# Fitting an antibody to the helices of tetratricopeptide repeat protein 9C

A helical surface that mixes greasy and charged side chains poses a chemical problem: a binder must cover the hydrocarbon without stranding polar groups away from water. The site on tetratricopeptide repeat protein 9C (from jawed vertebrates) is such a surface, with leucines and alanine set among acids, amides and arginines. The binder here was an antibody Fv. Every better or worse verdict below came from assessing a computed structure, and nothing was measured.

Target sequence: MEPVNYERVREYSQKVLERQPNNAKALYRAGVAFFHLQDYDQARHYLLAAINRQPKDANVRRYLQLTQSELSSYHRKEKQLYLGMFG

Starting antibody: VH: EVQLVESGGGLVQPGGSLRLSCAASGFTFSSYLMNWVRQAPGKGLEWVSYIINVIDSIYYADSVKGRFTISRDNAKNSLYLQMNSLRAEDTAVYYCARLYSGVYGGSVYSALDYWGQGTLVTVSS VL: DIVMTQSPLSLPVTPGEPASISCRSSQSFVRRNGNTWLDWYLQKPGQSPQLLIYLVSNRASGVPDRFSGSGSGTDFTLKISRVEAEDVGVYYCMQSRFLLTFGQGTRLEIK

Modelled complex:
Amino acid sequence: MEPVNYERVREYSQKVLERQPNNAKALYRAGVAFFHLQDYDQARHYLLAAINRQPKDANVRRYLQLTQSELSSYHRKEKQLYLGMFG
Amino acid sequence: EVQLVESGGGLVQPGGSLRLSCAASGFTFSSYLMNWVRQAPGKGLEWVSYIINVIDSIYYADSVKGRFTISRDNAKNSLYLQMNSLRAEDTAVYYCARLYSGVYGGSVYSALDYWGQGTLVTVSS
Amino acid sequence: DIVMTQSPLSLPVTPGEPASISCRSSQSFVRRNGNTWLDWYLQKPGQSPQLLIYLVSNRASGVPDRFSGSGSGTDFTLKISRVEAEDVGVYYCMQSRFLLTFGQGTRLEIK
């Protein structure tokens, strides 16, 4: 089984969004793709756009929570690095 | 028509408390990230806090952490800011603002597309 | 923390002439396959702020085409091709990559 090609998923989802900017499934798929590409800033914004259109979608909510967790970890790591530089 | 109306401002002594409210209408309030932004007299805009309703994720500016609490009541379409241990530097007009997330040319954006009229908080002896 | 620095802070302009406002961020917004979440807001005298430009260069609904935004990396510019009396106010850049940060504002005045 080949792993999911998230760069390709991102590309296709963004092309759908050019024609259908309110397509909640495409917003979700783009957000998930960016999440797995470790681009959590992008993932967050796409998932926020998805939730604006489908506020009760459990999959969107789950990935938004995962993304917020990764962003918090990223920020904590940056802080740790700076503190280590002073120590 | 999207409307945001702030209330609850007033004059308060240092160390005091106030609760601000923002009444929302004309959109599905529960699906939007909501913000408080303040502006001290004659000064620039300062983001205060936001809340992401659907995951209960809340963030504050460092200047207000531990003193201010943002909350919302989706049944009442209302956003709140509980302000405790108020200081003179908290004197400002407080704006309620909606963060809209949309797409242009396949690219996502998020912007404060609607703002209320603001409510004035004055912290003075 | 991302710091947004605007210049000039005060900008007197003769009506009909161009104006240019600079915004610099302490960190680059550019990532692989990424957007640049840099917006511009206008606060006219006695009014609440209003969205002017989003994603560096896109005009919000109802914004005249004399307004244009540009930039990349850490350096961004708002231009008004011909300033009109109704353009008076304070212009703010804002980043929304993580949390929200405003520049200090640029007060545009008619001289």
């Amino acid at each position: 089984m080949e792993p999911v090609n998230y760069e390709r998923v991102r590309e296709y989802s963004q092309k759908v969004l050019e024609r259908q900017p309110n397509n909640a499934k495409a917003l979700y798929r783009a957000g998930v793709a960016f999440f797995h590409l470790q681009d959590y800033d992008q993932a967050r914004h796409y998932l926020l756009a998805a939730i604006n259109r489908q506020p009760k979608d459990a999959n969107v909510r789950r990935y938004l929570q995962l993304t917020q967790s990764e962003l918090s970890s990223y920020h904590r790591k940056e802080k740790q690095l700076y503190l280590g530089m002073f120590g | 028509e999207v409307q945001l109306v702030e209330s609850g401002g007033g004059l308060v002594q240092p160390g005091g408390s106030l609760r601000l409210s923002c009444a929302a209408s004309g959109f599905t309030f529960s699906s939007y990230l909501m913000n408080w932004v303040r502006q001290a007299p004659g000064k620039g805009l300062e983001w205060v806090s936001y809340i992401i309703n659907v995951i209960d994720s809340i963030y504050y500016a460092d200047s207000v952490k531990g003193r201010f609490t943002i909350s919302r009541d989706n049944a009442k379409n209302s956003l709140y800011l509980q302000m405790n241990s108020l200081r003179a530097e908290d004197t400002a007009v407080y704006y309620c603002a909606r963060l809209y997330s949309g797409v242009y040319g396949g690219s996502v954006y998020s912007a404060l597309d609607y703002w209320g009229q603001g409510t004035l908080v004055t912290v003075s002896s | 923390d991302i710091v947004m620095t605007q210049s000039p802070l005060s900008l007197p302009v003769t009506p009909g002439e161009p104006a240019s406002i600079s915004c610099r961020s302490s960190q680059s917004f550019v990532r692989r396959n990424g957007n640049t979440w840099l917006d511009w807001y206008l606060q006219k005298p006695g009014q609440s702020p209003q969205l002017l430009i989003y994603l560096v260069s896109n005009r919000a609904s109802g914004v005249p085409d004399r307004f244009s935004g540009s930039g990349s990396g850490t350096d961004f510019t708002l231009k008004i091709s011909r300033v009109e009396a109704e353009d008076v106010g304070v212009y703010y850049c804002m980043q929304s990559r993580f949390l929200l940060t405003f520049g200090q504002g640029t007060r545009l005045e008619i001289k």

Residues are numbered sequentially along each chain. Each design was made from, and compared with, the working design, meaning the highest ranked up to that point.

## 1. Light-chain Arg97Trp

Light-chain Arg97, in CDR-L3, lay against target Asp41 and formed a salt bridge with it. With tryptophan there, predicted binding was reduced. The indole only grazed target Asp41, Arg44 and His45, and heavy-chain Tyr100 lost its hydrogen bond to target Arg53. A neutral ring probably could not repay the lost charge pairing.

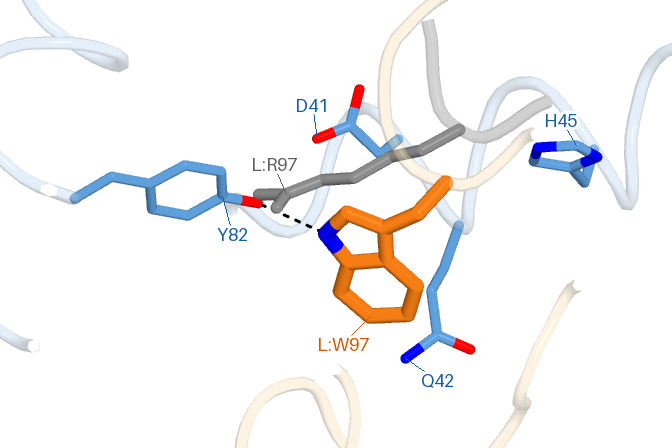
Light-chain Arg97Trp near target Asp41, Gln42 and His45, with the old side chain gray, the new one orange and target residues blue. Only one of the repeated predictions is pictured each time, with dashes for its possible hydrogen bonds; the description keeps to bonds found in a majority of the models.

## 2. Light-chain Arg97Asn

The same arginine, paired with target Asp41, next became a small polar amide. This design ranked worse. Asparagine hardly reached Asp41, and heavy-chain hydrogen bonds to target Asn52 and Arg53 disappeared. Polarity alone seemed a poor substitute for arginine's length and charge.

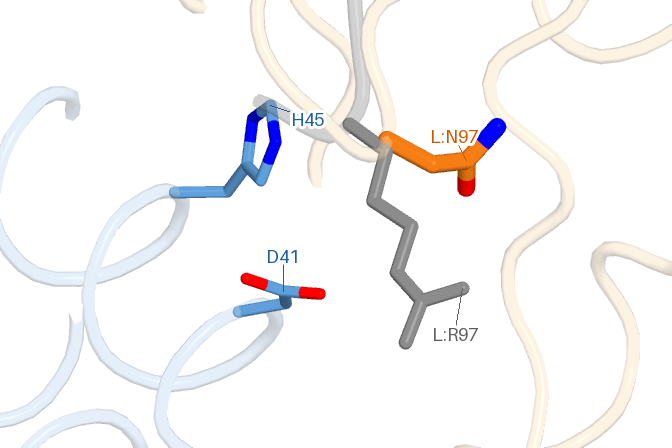
Light-chain Arg97Asn with target Asp41 and His45.

## 3. Heavy-chain Tyr100His

Heavy-chain Tyr100, in CDR-H3, hydrogen-bonded to target Arg53. Histidine left predicted binding essentially unchanged, and tyrosine was kept. The shorter ring made no persistent contact with the target, while heavy-chain Val54 and Val108 gained packing and light-chain Asn35 let go of target Gln42. The tyrosine's bond may have been worth little, or the other changes may have offset its loss.

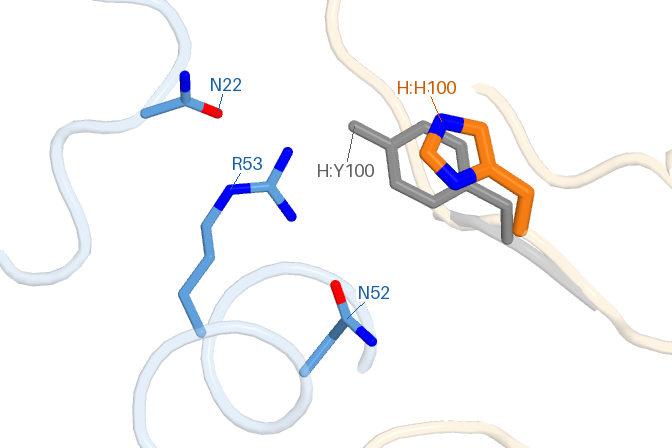
Heavy-chain Tyr100His with target Asn22, Asn52 and Arg53.

## 4. Heavy-chain Ser57Asn

In CDR-H2, heavy-chain Ser57 made a hydrogen bond with target Gln68. The asparagine design was predicted to bind worse. The amide bonded instead to the backbone of target Arg61 and Gln65 and leaned on Leu64 and Gln65, while heavy-chain Tyr32 left target Asn52. A busier residue was not a better one, perhaps because serine's link to Gln68 seated the loop more favorably.

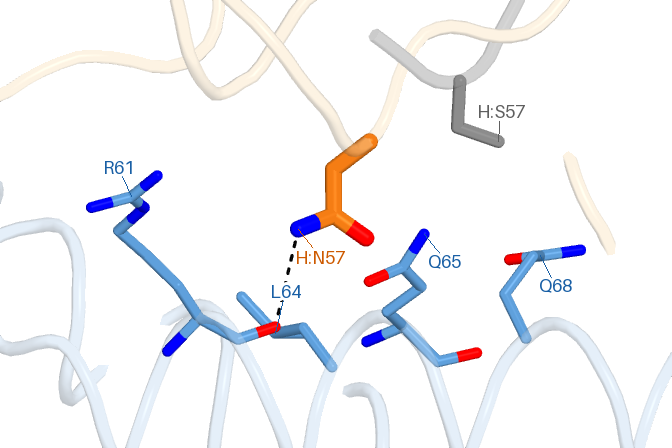
Heavy-chain Ser57Asn with target Arg61, Leu64, Gln65 and Gln68.

## 5. Heavy-chain Val54Trp

Heavy-chain Val54, also in CDR-H2, rested against target Ile51. Substituting tryptophan lowered predicted binding. The indole lay against target Arg61 instead, and both the heavy-chain Tyr32 contact with target Asn52 and the light-chain Asn35 bond to target Gln42 were lost. The ring was likely too large for the spot where valine met isoleucine.

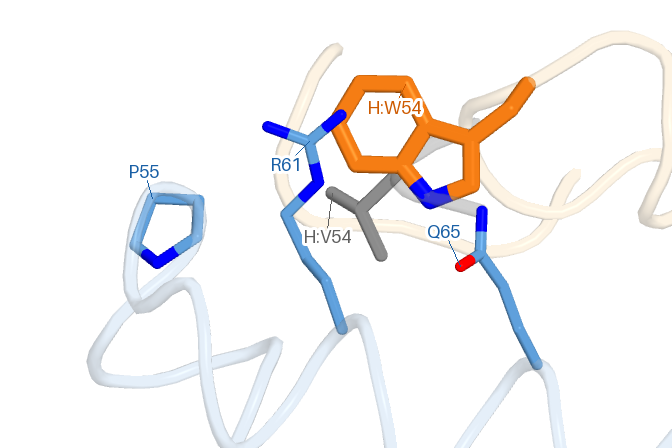
Heavy-chain Val54Trp with target Pro55, Arg61 and Gln65, the old binder overlaid on the new pose.

## 6. Heavy-chain Ser31Asp

Heavy-chain Ser31, in CDR-H1, touched target Asn52 and Pro55 and bonded to Asn52 through its backbone. With aspartate, the design ranked worse. It kept only faint contact with either residue, and CDR-H3 lost hydrogen bonds to target Asn52 and Arg53. A carboxylate is costly to strip of water, which may have pushed this edge of the antibody away.

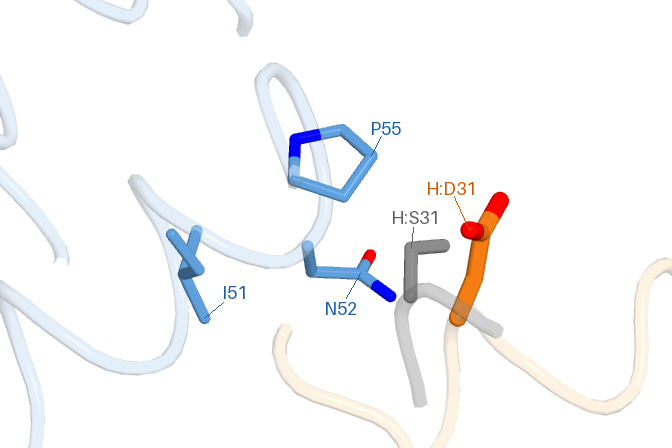
Heavy-chain Ser31Asp with target Ile51, Asn52 and Pro55.

## 7. Heavy-chain Val108Ile

Heavy-chain Val108, in CDR-H3, sat against the rings of target His45 and Tyr46. Isoleucine improved predicted binding, and this became the working design. The partners stayed the same, although light-chain Asn35 no longer pressed against target Gln42. Isoleucine adds a carbon while keeping valine's branch next to the backbone, so it plausibly filled the space more snugly without disturbing the loop.

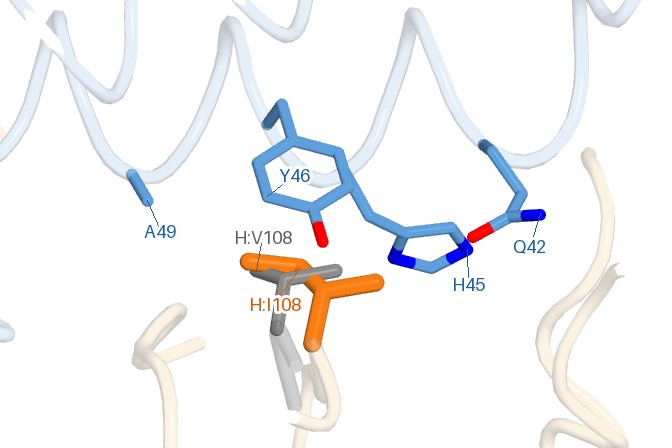
Heavy-chain Val108Ile with target Gln42, His45, Tyr46 and Ala49.

## 8. Heavy-chain Gly102Arg

Heavy-chain Gly102, in CDR-H3, only brushed target Ala49 and Arg53. The arginine design was predicted to bind worse. Its contacts were just as slight, so they do not explain the result. A positive charge near Arg53, or the loss of glycine's backbone freedom, might have been responsible.

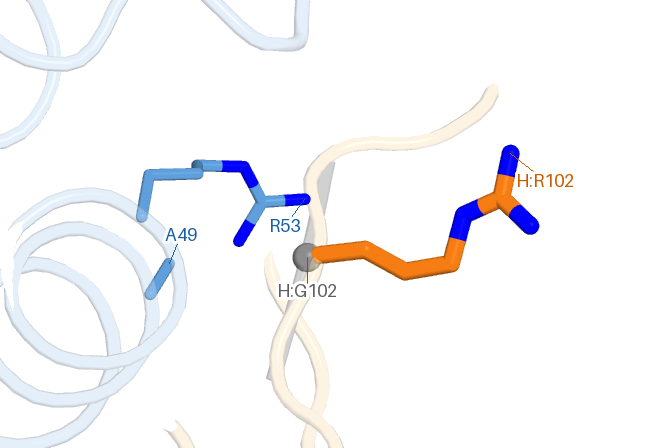
Heavy-chain Gly102Arg with target Ala49 and Arg53.

## 9. Heavy-chain Leu99Ile

Heavy-chain Leu99, near the start of CDR-H3, made glancing contact with target Leu48 and Asn52. Its isomer isoleucine ranked far worse. Only the faint Asn52 contact remained, and the backbone of light-chain Phe98 lost a hydrogen bond to target Arg44. These changes seem small for such a penalty. Moving the branch toward the backbone may have upset packing within the antibody.

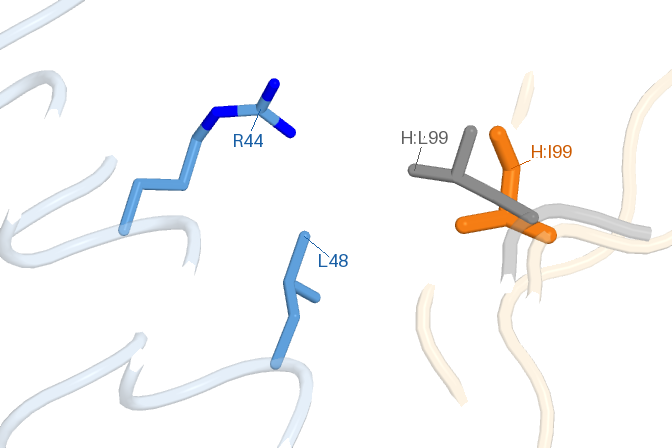
Heavy-chain Leu99Ile with target Arg44 and Leu48.

## 10. Heavy-chain Ser110Ile

The hydroxyl of heavy-chain Ser110, in CDR-H3, hydrogen-bonded to target His45. Predicted binding fell sharply with isoleucine. The new side chain touched His45 but could not bond to it, and heavy-chain Ser31, Tyr32 and Ile52 lost packing with target Pro55, Asn52 and Gln68, respectively. The added bulk probably deprived the histidine of a polar partner and loosened the wider fit.

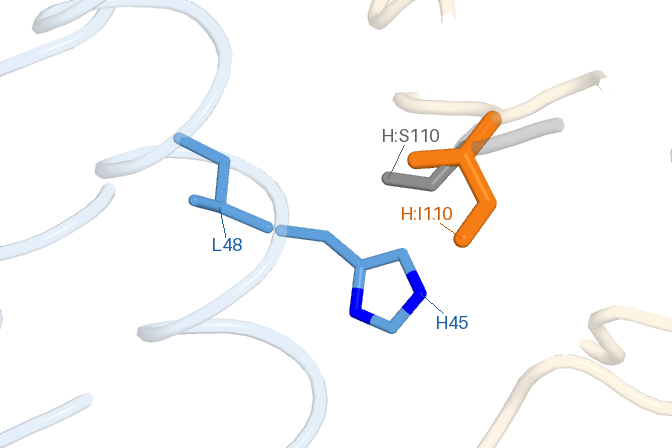
Heavy-chain Ser110Ile with target His45 and Leu48.

## 11. Light-chain Arg97His

In the working design, light-chain Arg97 still lay against target Asp41, but its salt bridge was to target Glu78. Histidine was predicted to bind worse. It merely skimmed target Asp41, Arg44 and Leu71, and light-chain Phe98 lost its backbone bond to Arg44. Short and mostly neutral, histidine gave up the salt bridge just as tryptophan and asparagine had, suggesting that this acidic patch needs a long cation.

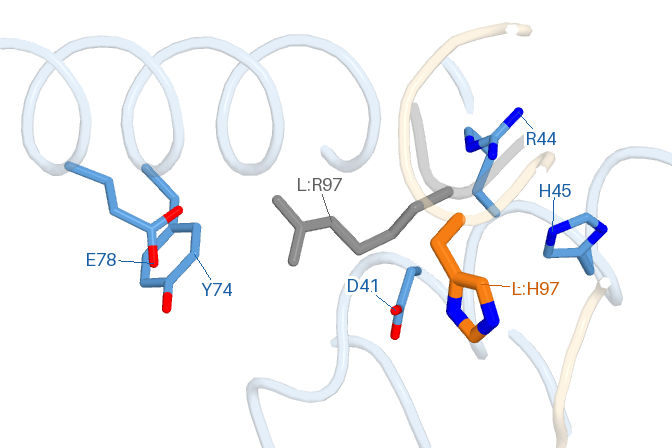
Light-chain Arg97His with target Asp41, Arg44, His45 and Glu78.

## 12. Heavy-chain Ile108Met

Heavy-chain Ile108, nestled against target His45 and Tyr46, was exchanged for methionine. The design ranked far worse. Methionine kept both partners and also reached target Ala49, but heavy-chain Ser31 lost its hydrogen bonding to target Asn52, and heavy-chain Ser101 its backbone bond to target Arg53. The longer, unbranched chain may have displaced the loop. Together with valine, this suggested a preference for compact, branched hydrocarbon, with isoleucine fitting best.

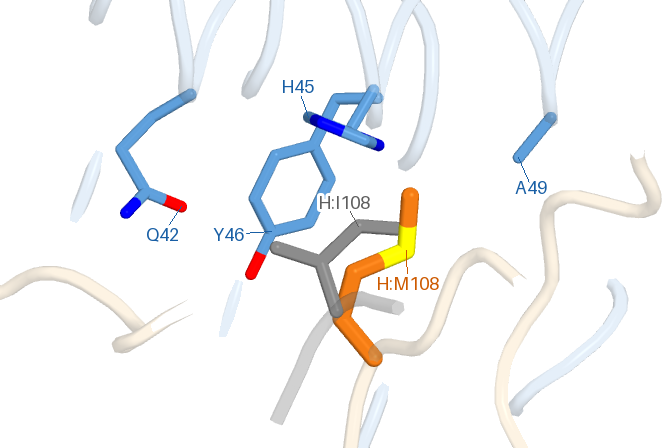
Heavy-chain Ile108Met with target Gln42, His45, Tyr46 and Ala49.

## 13. Heavy-chain Gly105Arg

Heavy-chain Gly105, midway along CDR-H3, had no lasting contact with the target. With arginine, predicted binding was improved, and the substitution joined Ile108 in the working design. Arginine also stayed clear of the target, and heavy-chain Ser31 lost a bond to the backbone of target Asn52, so the contacts offer no explanation. Replacing glycine may have steadied the loop.

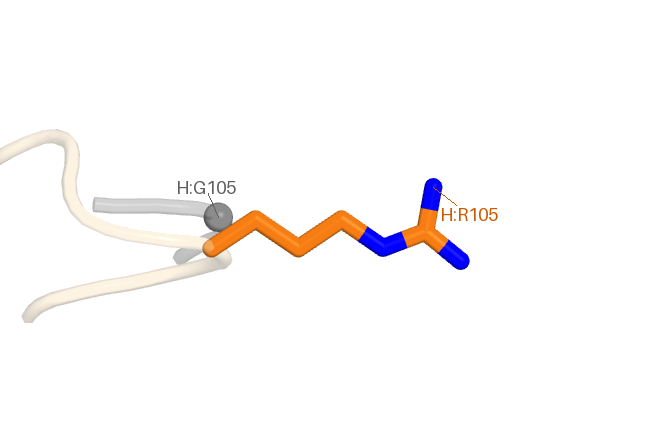
Heavy-chain Gly105Arg, with no target residue near enough to draw.

## 14. Heavy-chain Ala111Thr

Heavy-chain Ala111, toward the end of CDR-H3, likewise stood apart from the target. The threonine design ranked better and was carried forward. Threonine made no persistent target contact itself, but the backbone of light-chain Arg97 gained a hydrogen bond to target His45, while heavy-chain Ser31 slipped off target Ile51. The benefit was probably indirect, perhaps through how CDR-H3 sat against the light chain.

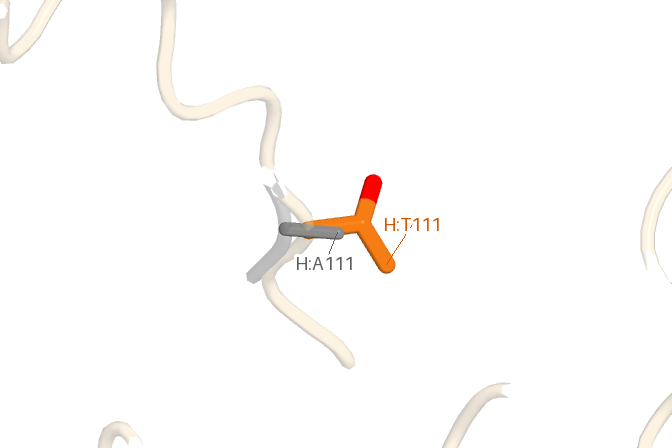
Heavy-chain Ala111Thr, which lies too far from the target for any of its residues to be drawn.

## 15. Heavy-chain Ser101Ile

Heavy-chain Ser101, in CDR-H3, fitted against target Leu48 and Ala49 while its backbone bonded to target Asn52 and Arg53. The isoleucine design was predicted to bind far worse. It still touched Leu48 and Ala49, but those backbone bonds vanished and the antibody settled differently on the target. New hydrogen bonds to target Tyr46, Arg61 and Gln68 did not compensate. A small side chain probably lets this backbone approach the helix closely.

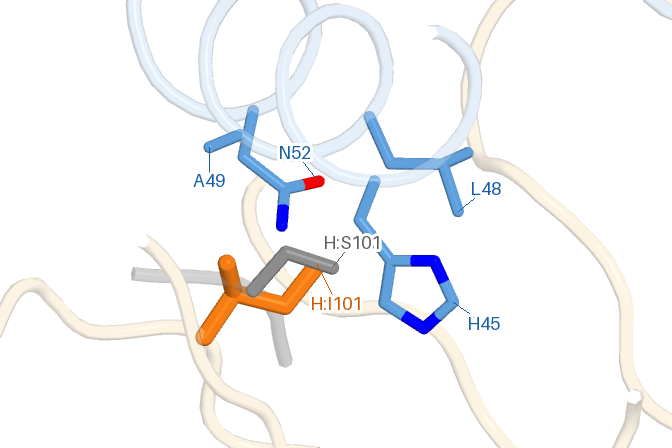
Heavy-chain Ser101Ile with target His45, Leu48, Ala49 and Asn52.

## What the predictions favor at this site

The best design carried heavy-chain Gly105Arg/Val108Ile/Ala111Thr. It ranked far better than the starting antibody, and its interface was modelled with confidence.

Its sequence: VH: EVQLVESGGGLVQPGGSLRLSCAASGFTFSSYLMNWVRQAPGKGLEWVSYIINVIDSIYYADSVKGRFTISRDNAKNSLYLQMNSLRAEDTAVYYCARLYSGVYRGSIYSTLDYWGQGTLVTVSS VL: DIVMTQSPLSLPVTPGEPASISCRSSQSFVRRNGNTWLDWYLQKPGQSPQLLIYLVSNRASGVPDRFSGSGSGTDFTLKISRVEAEDVGVYYCMQSRFLLTFGQGTRLEIK

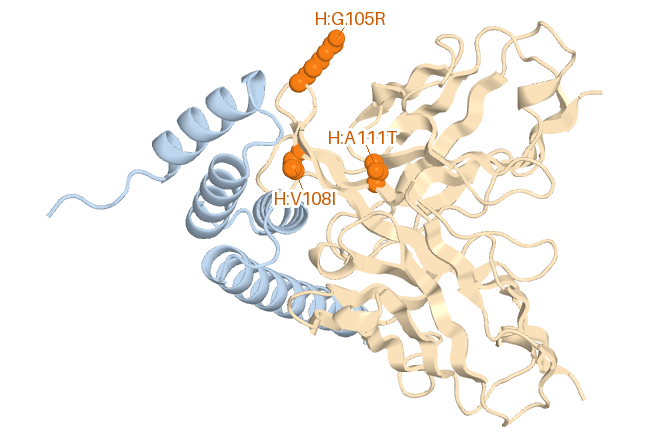
The whole final complex, with the target pale blue, the antibody pale orange and the side chains that differ from the start as orange spheres.

The predictions favor a close fit along the target helix running from Asp41 to Arg53. At one end, Asp41 and nearby Glu78 call for a long positive side chain, supplied by light-chain Arg97. Target His45 is best served by a small hydrogen-bonding partner at heavy-chain 110 and by isoleucine at heavy-chain 108, which also covers target Tyr46. At the other end, serines at heavy-chain 31 and 101 let the backbone bond to target Asn52 and Arg53. In CDR-H2, compact valine at heavy-chain 54 suits target Ile51, and serine at 57 suits target Gln68.

Residues with little or no target contact also matter: the predictions prefer leucine at heavy-chain 99, glycine at 102, arginine at 105 and threonine at 111. They disfavor removing the charge at light-chain 97, placing an acid at heavy-chain 31, adding bulk at heavy-chain 54, 57, 101 or 110, and using a long flexible chain at 108. Extra contacts at one position are a poor guide when hydrogen bonds are lost in exchange.